Nanobody design against the iron-sulfur cluster assembly protein CyaY

The target is CyaY from Buchnera aphidicola subsp. Baizongia pistaciae: MKKNNSNPLKINEYHTLVNKLFLLIEENIDKNQEKCDIDCELHHNMLIINLNNTNQVIINKQESLKQIWLATKKNGYHFEYINKQWICNRTKKDFWNVLQESCVYQTNKCIQFLKNIY

The starting nanobody, numbered sequentially along the chain, is: QVQLQESGGGLVQPGGSLRLSCAASGFTFSLNRMSWVRQAPGKGLEVVSDISYDANDKYYADSVRGRFTISRDNAKNTLYLQMNSLKPEDTAVYYCAKVVPRLSGFRIKYRGPGTQVTVSS

Here is the predicted structure of the unmutated complex.
């Protein structure tokens, strides 16, 4: 009746959404590389964002939970796909906002990540 | 400062061989996966071959598999590409590179100025 299920994504839909997300992150980084010391690398289930020589943001697929995890040196966030957005299940923040916050301060406000809303 | 310097290119007839070398400095070569990347006239970049830091894992593009052999000497900070049975379609500038993997392909983190390989009768 209520609530179809706690995670209504099918596994193939999850992979499609995650691939789209990763491609958007890569595109944003490429548009900013000449101005910012930022790069990213894909290693299996992880997209690793290198910010300068000393800071990283790690974005990891959690396929079994149909989640995306984001980790910095100080914080960890777990995102679920809800209402066409990746939303942190603890803070309720949108993925793009968390990514922006995690990268902006570490790059001296050099990079801005863009999504449909931005 | 990172420096990569390729050598060993030249003009060669189809069926011939060349050996490319790349001298590396300014980073810890022995801890890094390294690649040969080529760009044929009017075409994009292609990763031709790639080798792990310890040389135990090697990749070859389908177009060169069985003809090219990548190797490295970590004591000399040098990367090699042995190119046998060369074809006109192998004509390109060859770059020694450190590439990073992307969902969209790859990105070149470091590369040298390249060495020209021309295969022509």
């Amino acid at each position: 009746m209520k609530k179809n299920n706690s995670n209504p994504l099918k596994i193939n839909e999850y992979h499609t959404l995650v691939n789209k997300l990763f491609l958007l992150i890569e595109e944003n980084i490429d548009k900013n590389q000449e101005k910012c010391d930022i790069d990213c690398e894909l290693h299996h289930n992880m997209l690793i964002i290198n910010l300068n020589n000393t800071n990283q943001v790690i974005i990891n697929k959690q396929e079994s939970l149909k989640q995306i995890w984001l980790a910095t040196k100080k914080n960890g966030y777990h995102f679920e796909y809800i209402n066409k957005q990746w939303i942190c299940n603890r803070t309720k923040k949108d993925f793009w906002n968390v990514l922006q916050e995690s990268c902006v301060y570490q790059t001296n406000k050099c990079i801005q990540f863009l999504k449909n809303i931005y | 400062q990172v420096q990569l310097q390729e050598s060993g290119g030249g003009l060669v007839q189809p069926g011939g061989s060349l050996r490319l070398s790349c001298a590396a400095s300014g980073f810890t070569f022995s801890l890094n996966r390294m690649s040969w990347v080529r760009q044929a006239p009017g075409k994009g970049l292609e990763v031709v071959s790639d080798i792990s830091y310890d040389a135990n894992d090697k990749y070859y593009a389908d177009s060169v598999r069985g003809r090219f052999t990548i190797s490295r000497d970590n004591a000399k900070n040098t990367l090699y590409l042995q190119m046998n049975s060369l074809k006109p379609e192998d004509t390109a500038v060859y770059y020694c590179a450190k590439v990073v993997p992307r969902l969209s392909g790859f990105r070149i983190k470091y590369r040298g100025p390249g060495t020209q390989v021309t295969v022509s009768s």

All structures and binding outcomes here are computed predictions, not experimental measurements.

Our model suggests that the first swap, R102Y in the binder's CDR3, severely hinders recognition of the target. The arginine forms salt bridges with target D30 and D39, lies against target E26 and C40, and hydrogen bonds to the C40 backbone. With tyrosine, the binder has no reliable placement. A neutral ring probably cannot replace a charged group that links an acid on the target's helix to another on its strand.

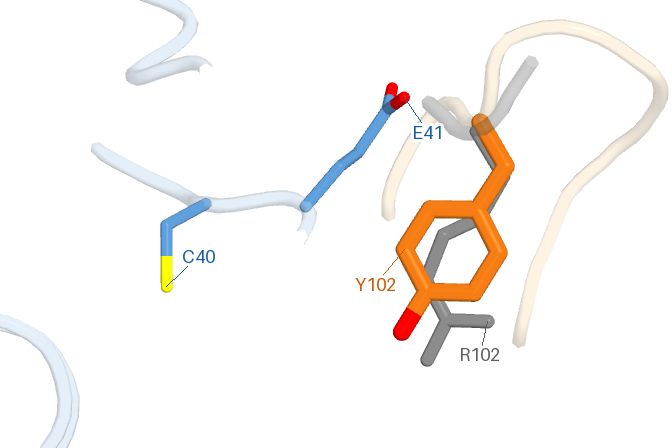
R102Y near target C40 and E41, with the old binder laid onto the new pose, the old side chain gray, the new one orange and target residues blue. In every panel, a dashed line is a polar contact in that particular model; the text goes by what most predictions agree on, which may be fewer bonds.

With L103R applied to the starting design, predicted binding is greatly reduced. The leucine rests against target N19, L23 and L42, while its backbone hydrogen bonds to target E26. Again the mutant has no trustworthy pose, so we can only infer that this largely nonpolar patch is a poor place for a charge.

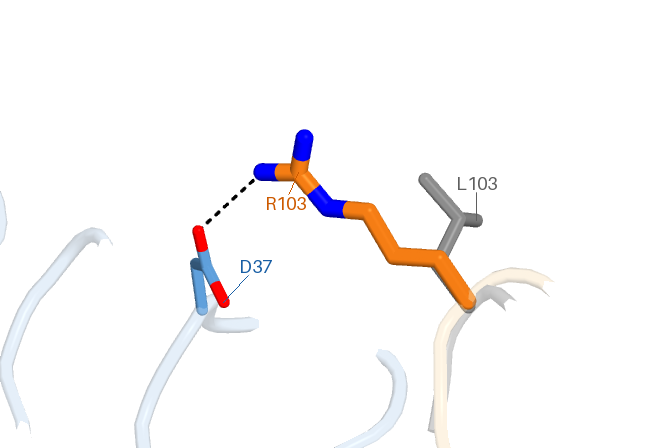
L103R with target D37, the old binder superimposed on the new pose.

Judged against the running best, still the starting design, the CDR3 pair P101K and R107K confers diminished predicted binding. Position 101 loses its main-chain hydrogen bond to target L42 and now just leans on that residue. Binder R107 has a hydrogen bond to target Q33 and a salt bridge to target D39, whereas K107 only grazes target D30. The binder shifts, bringing its T28 and L31 to target D37, and binder R102 loses its bonds to target D39 and the C40 backbone. Neither swap can be blamed alone.

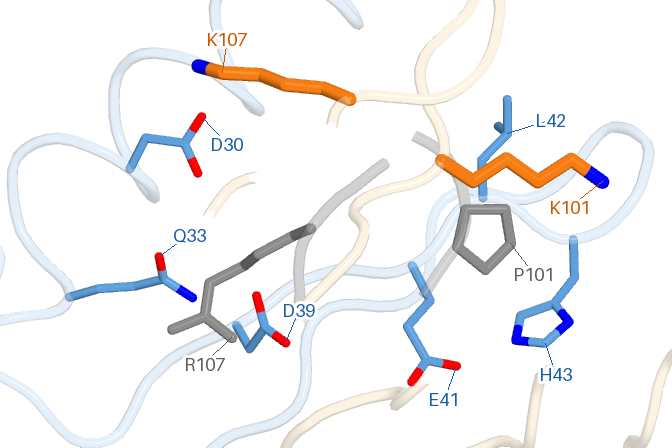
P101K and R107K with target D30, Q33, D39, E41, L42 and H43.

The S104R mutant is predicted to bind the target slightly better. This CDR3 position gives up the serine's hydrogen bond to target E26 and instead lies against target L23. No new salt bridge appears, so the small gain may come from a larger side chain reaching nonpolar surface on the helix. This becomes the running best.

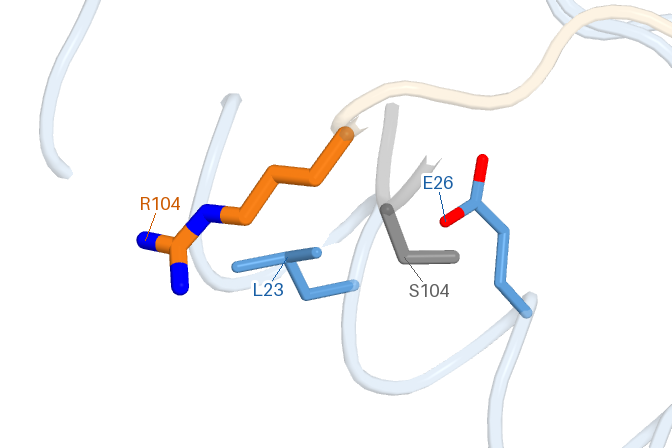
S104R with target L23 and E26.

In this model, P101K with K109N appears to leave the binder far worse at binding the target. In the running best, P101 pairs its backbone with target L42 and contacts both L42 and H43, while K109, late in CDR3, only brushes target D39. The mutant cannot be placed with confidence, so there are no new contacts to explain the loss.

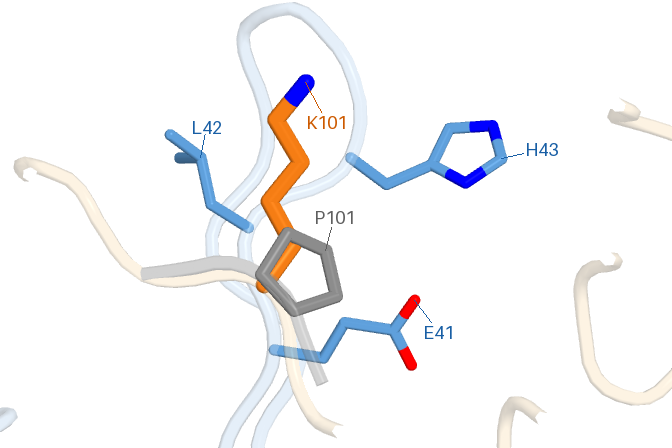
P101K with target E41, L42 and H43.

Our model suggests that L31S, V100T and R107K together hardly affect recognition of the target. Position 31, in CDR1, makes no lasting contact either way, and T100 sits against target E41 as the valine does. Binder K107 keeps the hydrogen bond to target Q33 but takes target D30 as its salt-bridge partner in place of D39, and binder P101 loses its packing against target L42. It looks like an even exchange, and the S104R mutant remains the running best.

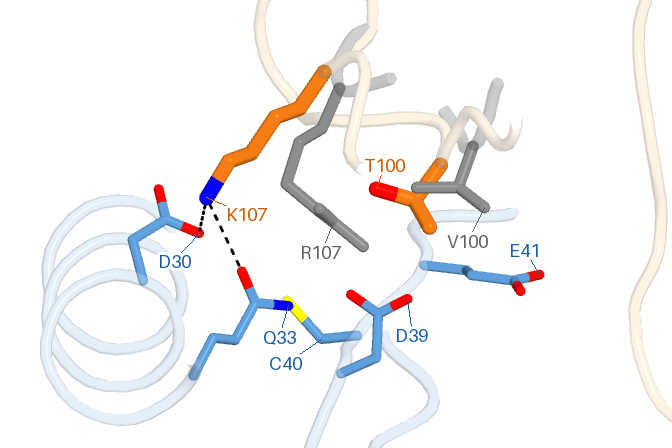
R107K and V100T with target D30, Q33, D39, C40 and E41.

With V100S and R104H applied, binding is expected to be slightly enhanced. Position 100 trades packing against target E41 for a hydrogen bond to target D39, while H104 only skims target L23. Binder K98 gains a salt bridge with target E41 and binder R107 settles against target D30, though P101 eases off target L42. A small hydroxyl side chain plausibly suits this acidic strand, but the two swaps are not separated here. Both are carried forward.

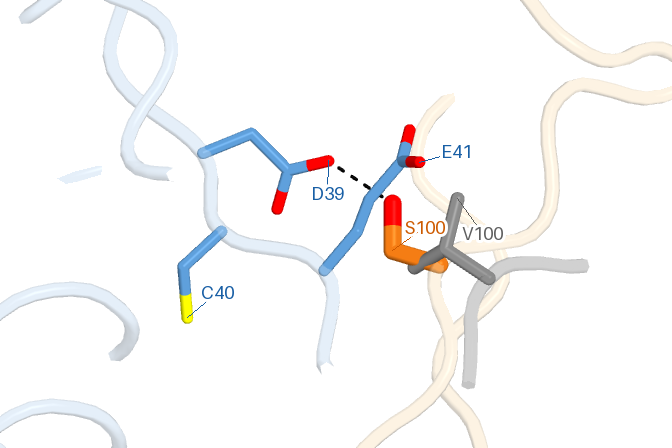
V100S with target D39, C40 and E41.

Judged against the running best, the combination of A55G, P101K and K109N confers essentially no change in predicted binding. Position 55, in CDR2, stays out of the interface. Binder K101 keeps the backbone bond to target L42 and the contact with E41, though not H43, and N109 has only a glancing contact with target Q33 and D39. Binder H104 and R107 gain some packing, while K98 loses its salt bridge and L103 leaves target L42. The running best stays, but the pair that earlier cost the pose is tolerated here, so its effect seems to depend on the surrounding sequence.

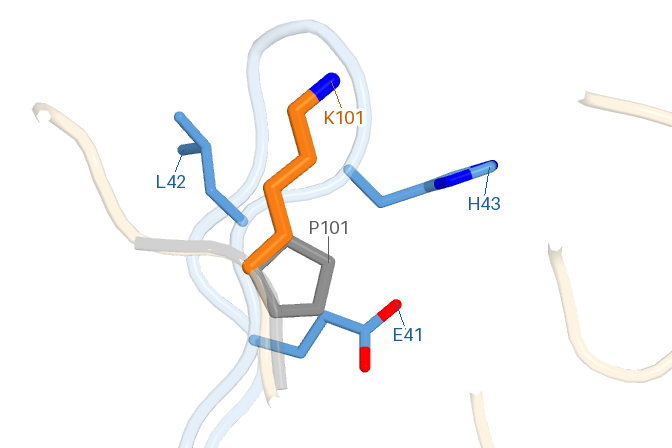
P101K beside target E41, L42 and H43.

The mutant carrying L31S, Y53P and P101K probably binds slightly better, by our prediction. Neither S31 in CDR1 nor P53 in CDR2 holds a steady contact. Binder K101 retains the main-chain bond to target L42 but lacks the proline's packing against target E41 and H43, and binder K98 and L103 lose their contacts with target E41 and L42, respectively. The contacts do not explain the gain. All three swaps join the running best.

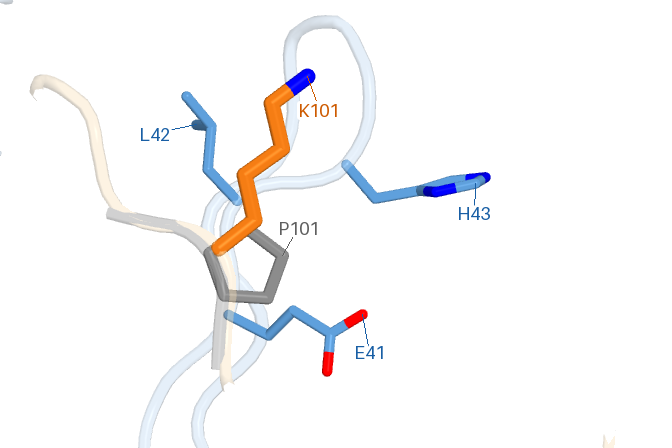
P101K and target residues E41, L42 and H43.

In this model, N56D, S100I and H104S appear to leave the binder worse at binding the target. Position 56, in CDR2, has no steady partner. Binder I100 replaces the hydrogen bond to target D39 with hydrocarbon laid against D39 and E41, and S104 leaves target L23 to hydrogen bond with E26 again. Binder R107 also moves its salt bridge from target D30 to D39. Covering acids without offering a hydrogen bond may be part of the cost, though no swap is isolated.

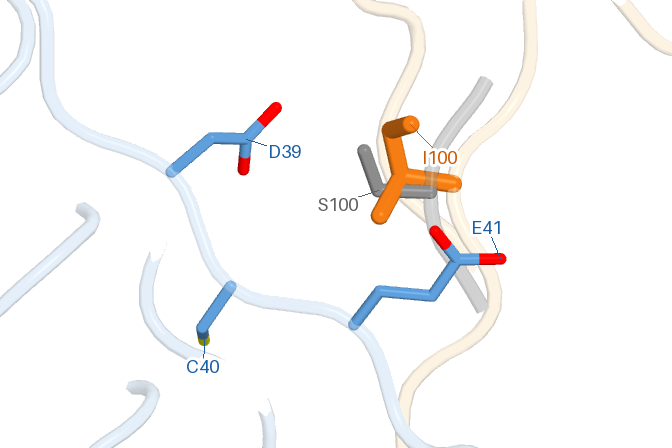
S100I with target D39, C40 and E41.

Our model suggests that V99T, R107K and K109N, all in CDR3, enhance recognition of the target. Binder T99 just reaches target E41. Binder K107 keeps the salt bridge to target D30 while dropping the hydrogen bond to Q33, and N109 exchanges the lysine's salt bridge with target D37 for a hydrogen bond to D39. In CDR1, binder R33 now forms a salt bridge with target E41. The gain may reflect a better overall pairing of polar groups with these acids, and the triple mutant becomes the running best.

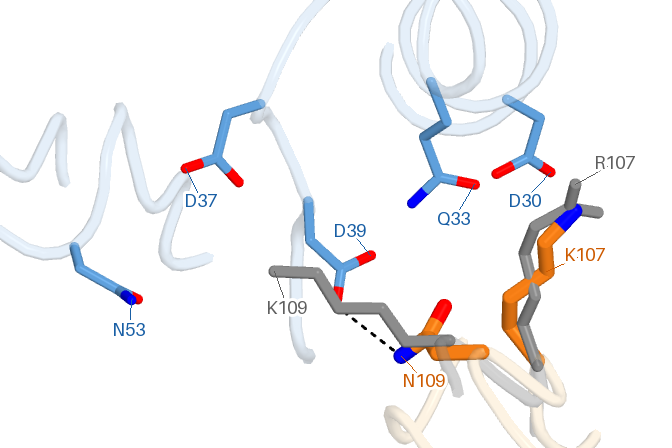
R107K and K109N with target D30, Q33, D37, D39 and N53.

With R33Y and L103M applied, modelled binding is reduced. The tyrosine touches and hydrogen bonds to target H43, but the salt bridge to target E41 is gone. The methionine spreads further than leucine, adding target F22, E26 and L42. Binder D57 and K98 pick up target H44 and E41, respectively, while H104 leaves target L23 and K107 loses its bridge to target D30. The added contacts apparently do not make up for those displaced.

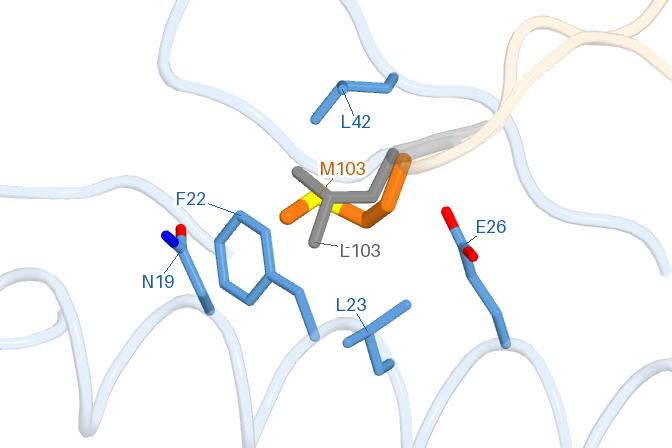
L103M with target N19, F22, L23, E26 and L42.

Judged against the running best, D57N, K101P and L103R confer greatly diminished predicted binding. Position 57, in CDR2, makes no stable contact, and the restored proline keeps the backbone bond to target L42. Binder R103 hydrogen bonds to target N19, but lies on target L23 and L42 with its charge close to target K61. CDR1 gains contacts with target N53, while binder R102 and H104 lose their packing against target C40 and L23. Charge repulsion at a nonpolar site is a likely contributor, consistent with the result for L103R alone.

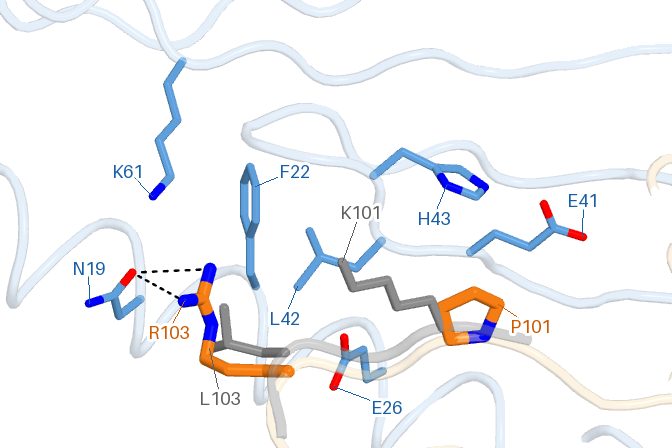
L103R and K101P with target N19, F22, E26, E41, L42, H43 and K61.

The mutant with S100T, L103I and H104R is predicted to bind far worse. Binder T100 loses the hydrogen bond to target D39 and hardly meets the strand. Binder I103 leaves target N19 and adds F22, E26 and L42, while R104 stays on target L23. Binder K107 gains a bridge to target D39, but the bonds from binder R33 to target E41 and from N109 to target D39 both disappear. These modest-looking swaps seem, together, to undo much of the polar network along the strand.

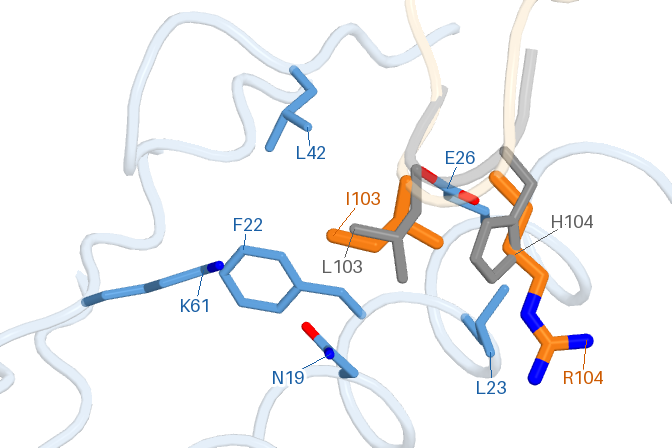
L103I and H104R with target N19, F22, L23, E26, L42 and K61.

In this model, N56S, H104R and N109K appear to make the binder worse at binding the target. Position 56 remains uninvolved, and R104 covers target L23 as the histidine does. Binder K109 lies against target Q33 and forms a salt bridge with D39, but K107 loses its bridge to target D30. A further charge at target D39, already paired with binder R102, may be worth less than the one lost at D30.

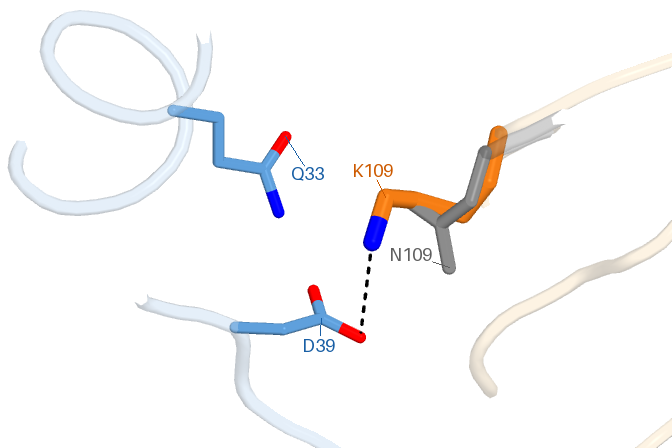
N109K with target Q33 and D39.

Our model suggests that A55G, N56S and N109H hinder recognition of the target. Neither CDR2 position makes a steady contact, and H109 preserves the hydrogen bond to target D39. The visible changes lie elsewhere: binder L103 gains contact with target L42, and K107 again loses its salt bridge to target D30. That loss may account for the decline, although we cannot assign it to one swap.

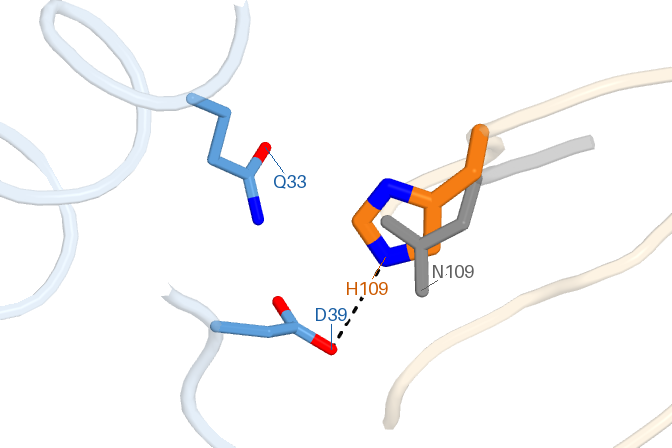
N109H with target Q33 and D39.

With N56S, H104L and K107Y applied, binding is expected to be reduced. Binder S56 has no regular partner, and L104 maintains the contact with target L23. Binder Y107 rests against target D30 and Q33 and hydrogen bonds to the latter, but being neutral it cannot keep the salt bridge to D30. The missing charge pair is the most plausible explanation.

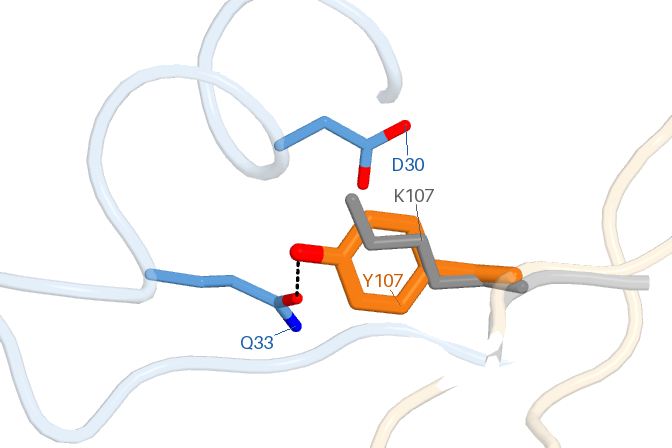
K107Y with target D30 and Q33.

Judged against the running best, L103H with K107Y confers much weaker predicted binding. Binder H103 keeps the leucine's contacts with target N19, L23 and E26, but puts a polar ring on the nonpolar patch. Binder Y107 meets target D30 and Q33 with neither a salt bridge nor a hydrogen bond. Binder R102 gains a hydrogen bond to target Q33, while H104 comes away from target L23. Poorer hydrophobic contact probably compounds the lost charge.

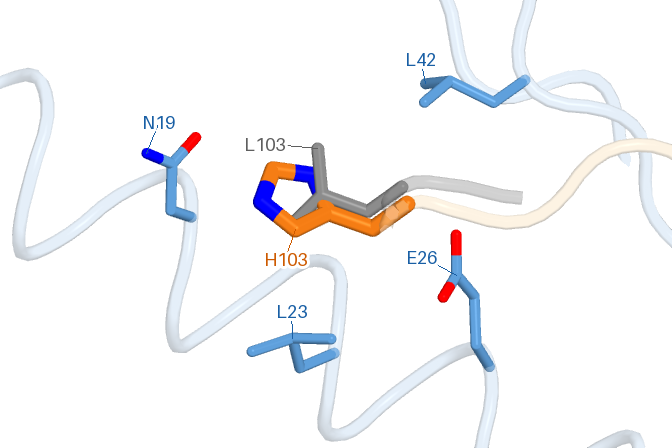
L103H with target N19, L23, E26 and L42.

The best design overall is therefore the one completed by V99T, R107K and K109N, which also carries L31S, Y53P, V100S, P101K and S104H relative to the start. It is predicted to bind far better than the starting nanobody, with moderate confidence in the modelled interface.

Its sequence is: QVQLQESGGGLVQPGGSLRLSCAASGFTFSSNRMSWVRQAPGKGLEVVSDISPDANDKYYADSVRGRFTISRDNAKNTLYLQMNSLKPEDTAVYYCAKTSKRLHGFKINYRGPGTQVTVSS

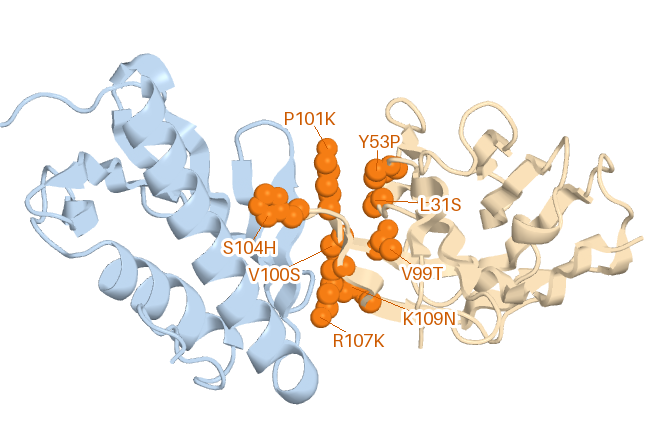
The final complex, with the target pale blue, the binder pale orange and the side chains that differ from the start shown as orange spheres.

Against CyaY, the predictions favor a CDR3 that spans the target's helix from N19 to Q33 and its strand from D39 to L42. At the center they favor arginine at binder position 102, bridging target D30 and D39, and leucine at 103, against target N19 and L23. Position 104 does best with a side chain large enough to reach target L23, such as histidine. Position 101 contributes a backbone hydrogen bond to target L42, which either proline or lysine can supply in a suitable context. Around this core, the favored binder residues give each acid a partner: K107 for target D30, R33 for target E41, and the small, neutral hydrogen bonders S100 and N109 for target D39. These outer preferences come from combined swaps and are less certain.

The predictions argue most directly against tyrosine at binder position 102 and arginine at 103, and every mutant with methionine, isoleucine or histidine at 103 also fares worse, though always alongside other swaps. They likewise disfavor adding packing or charge at the expense of existing polar pairs, especially the salt bridge from binder position 107 to target D30.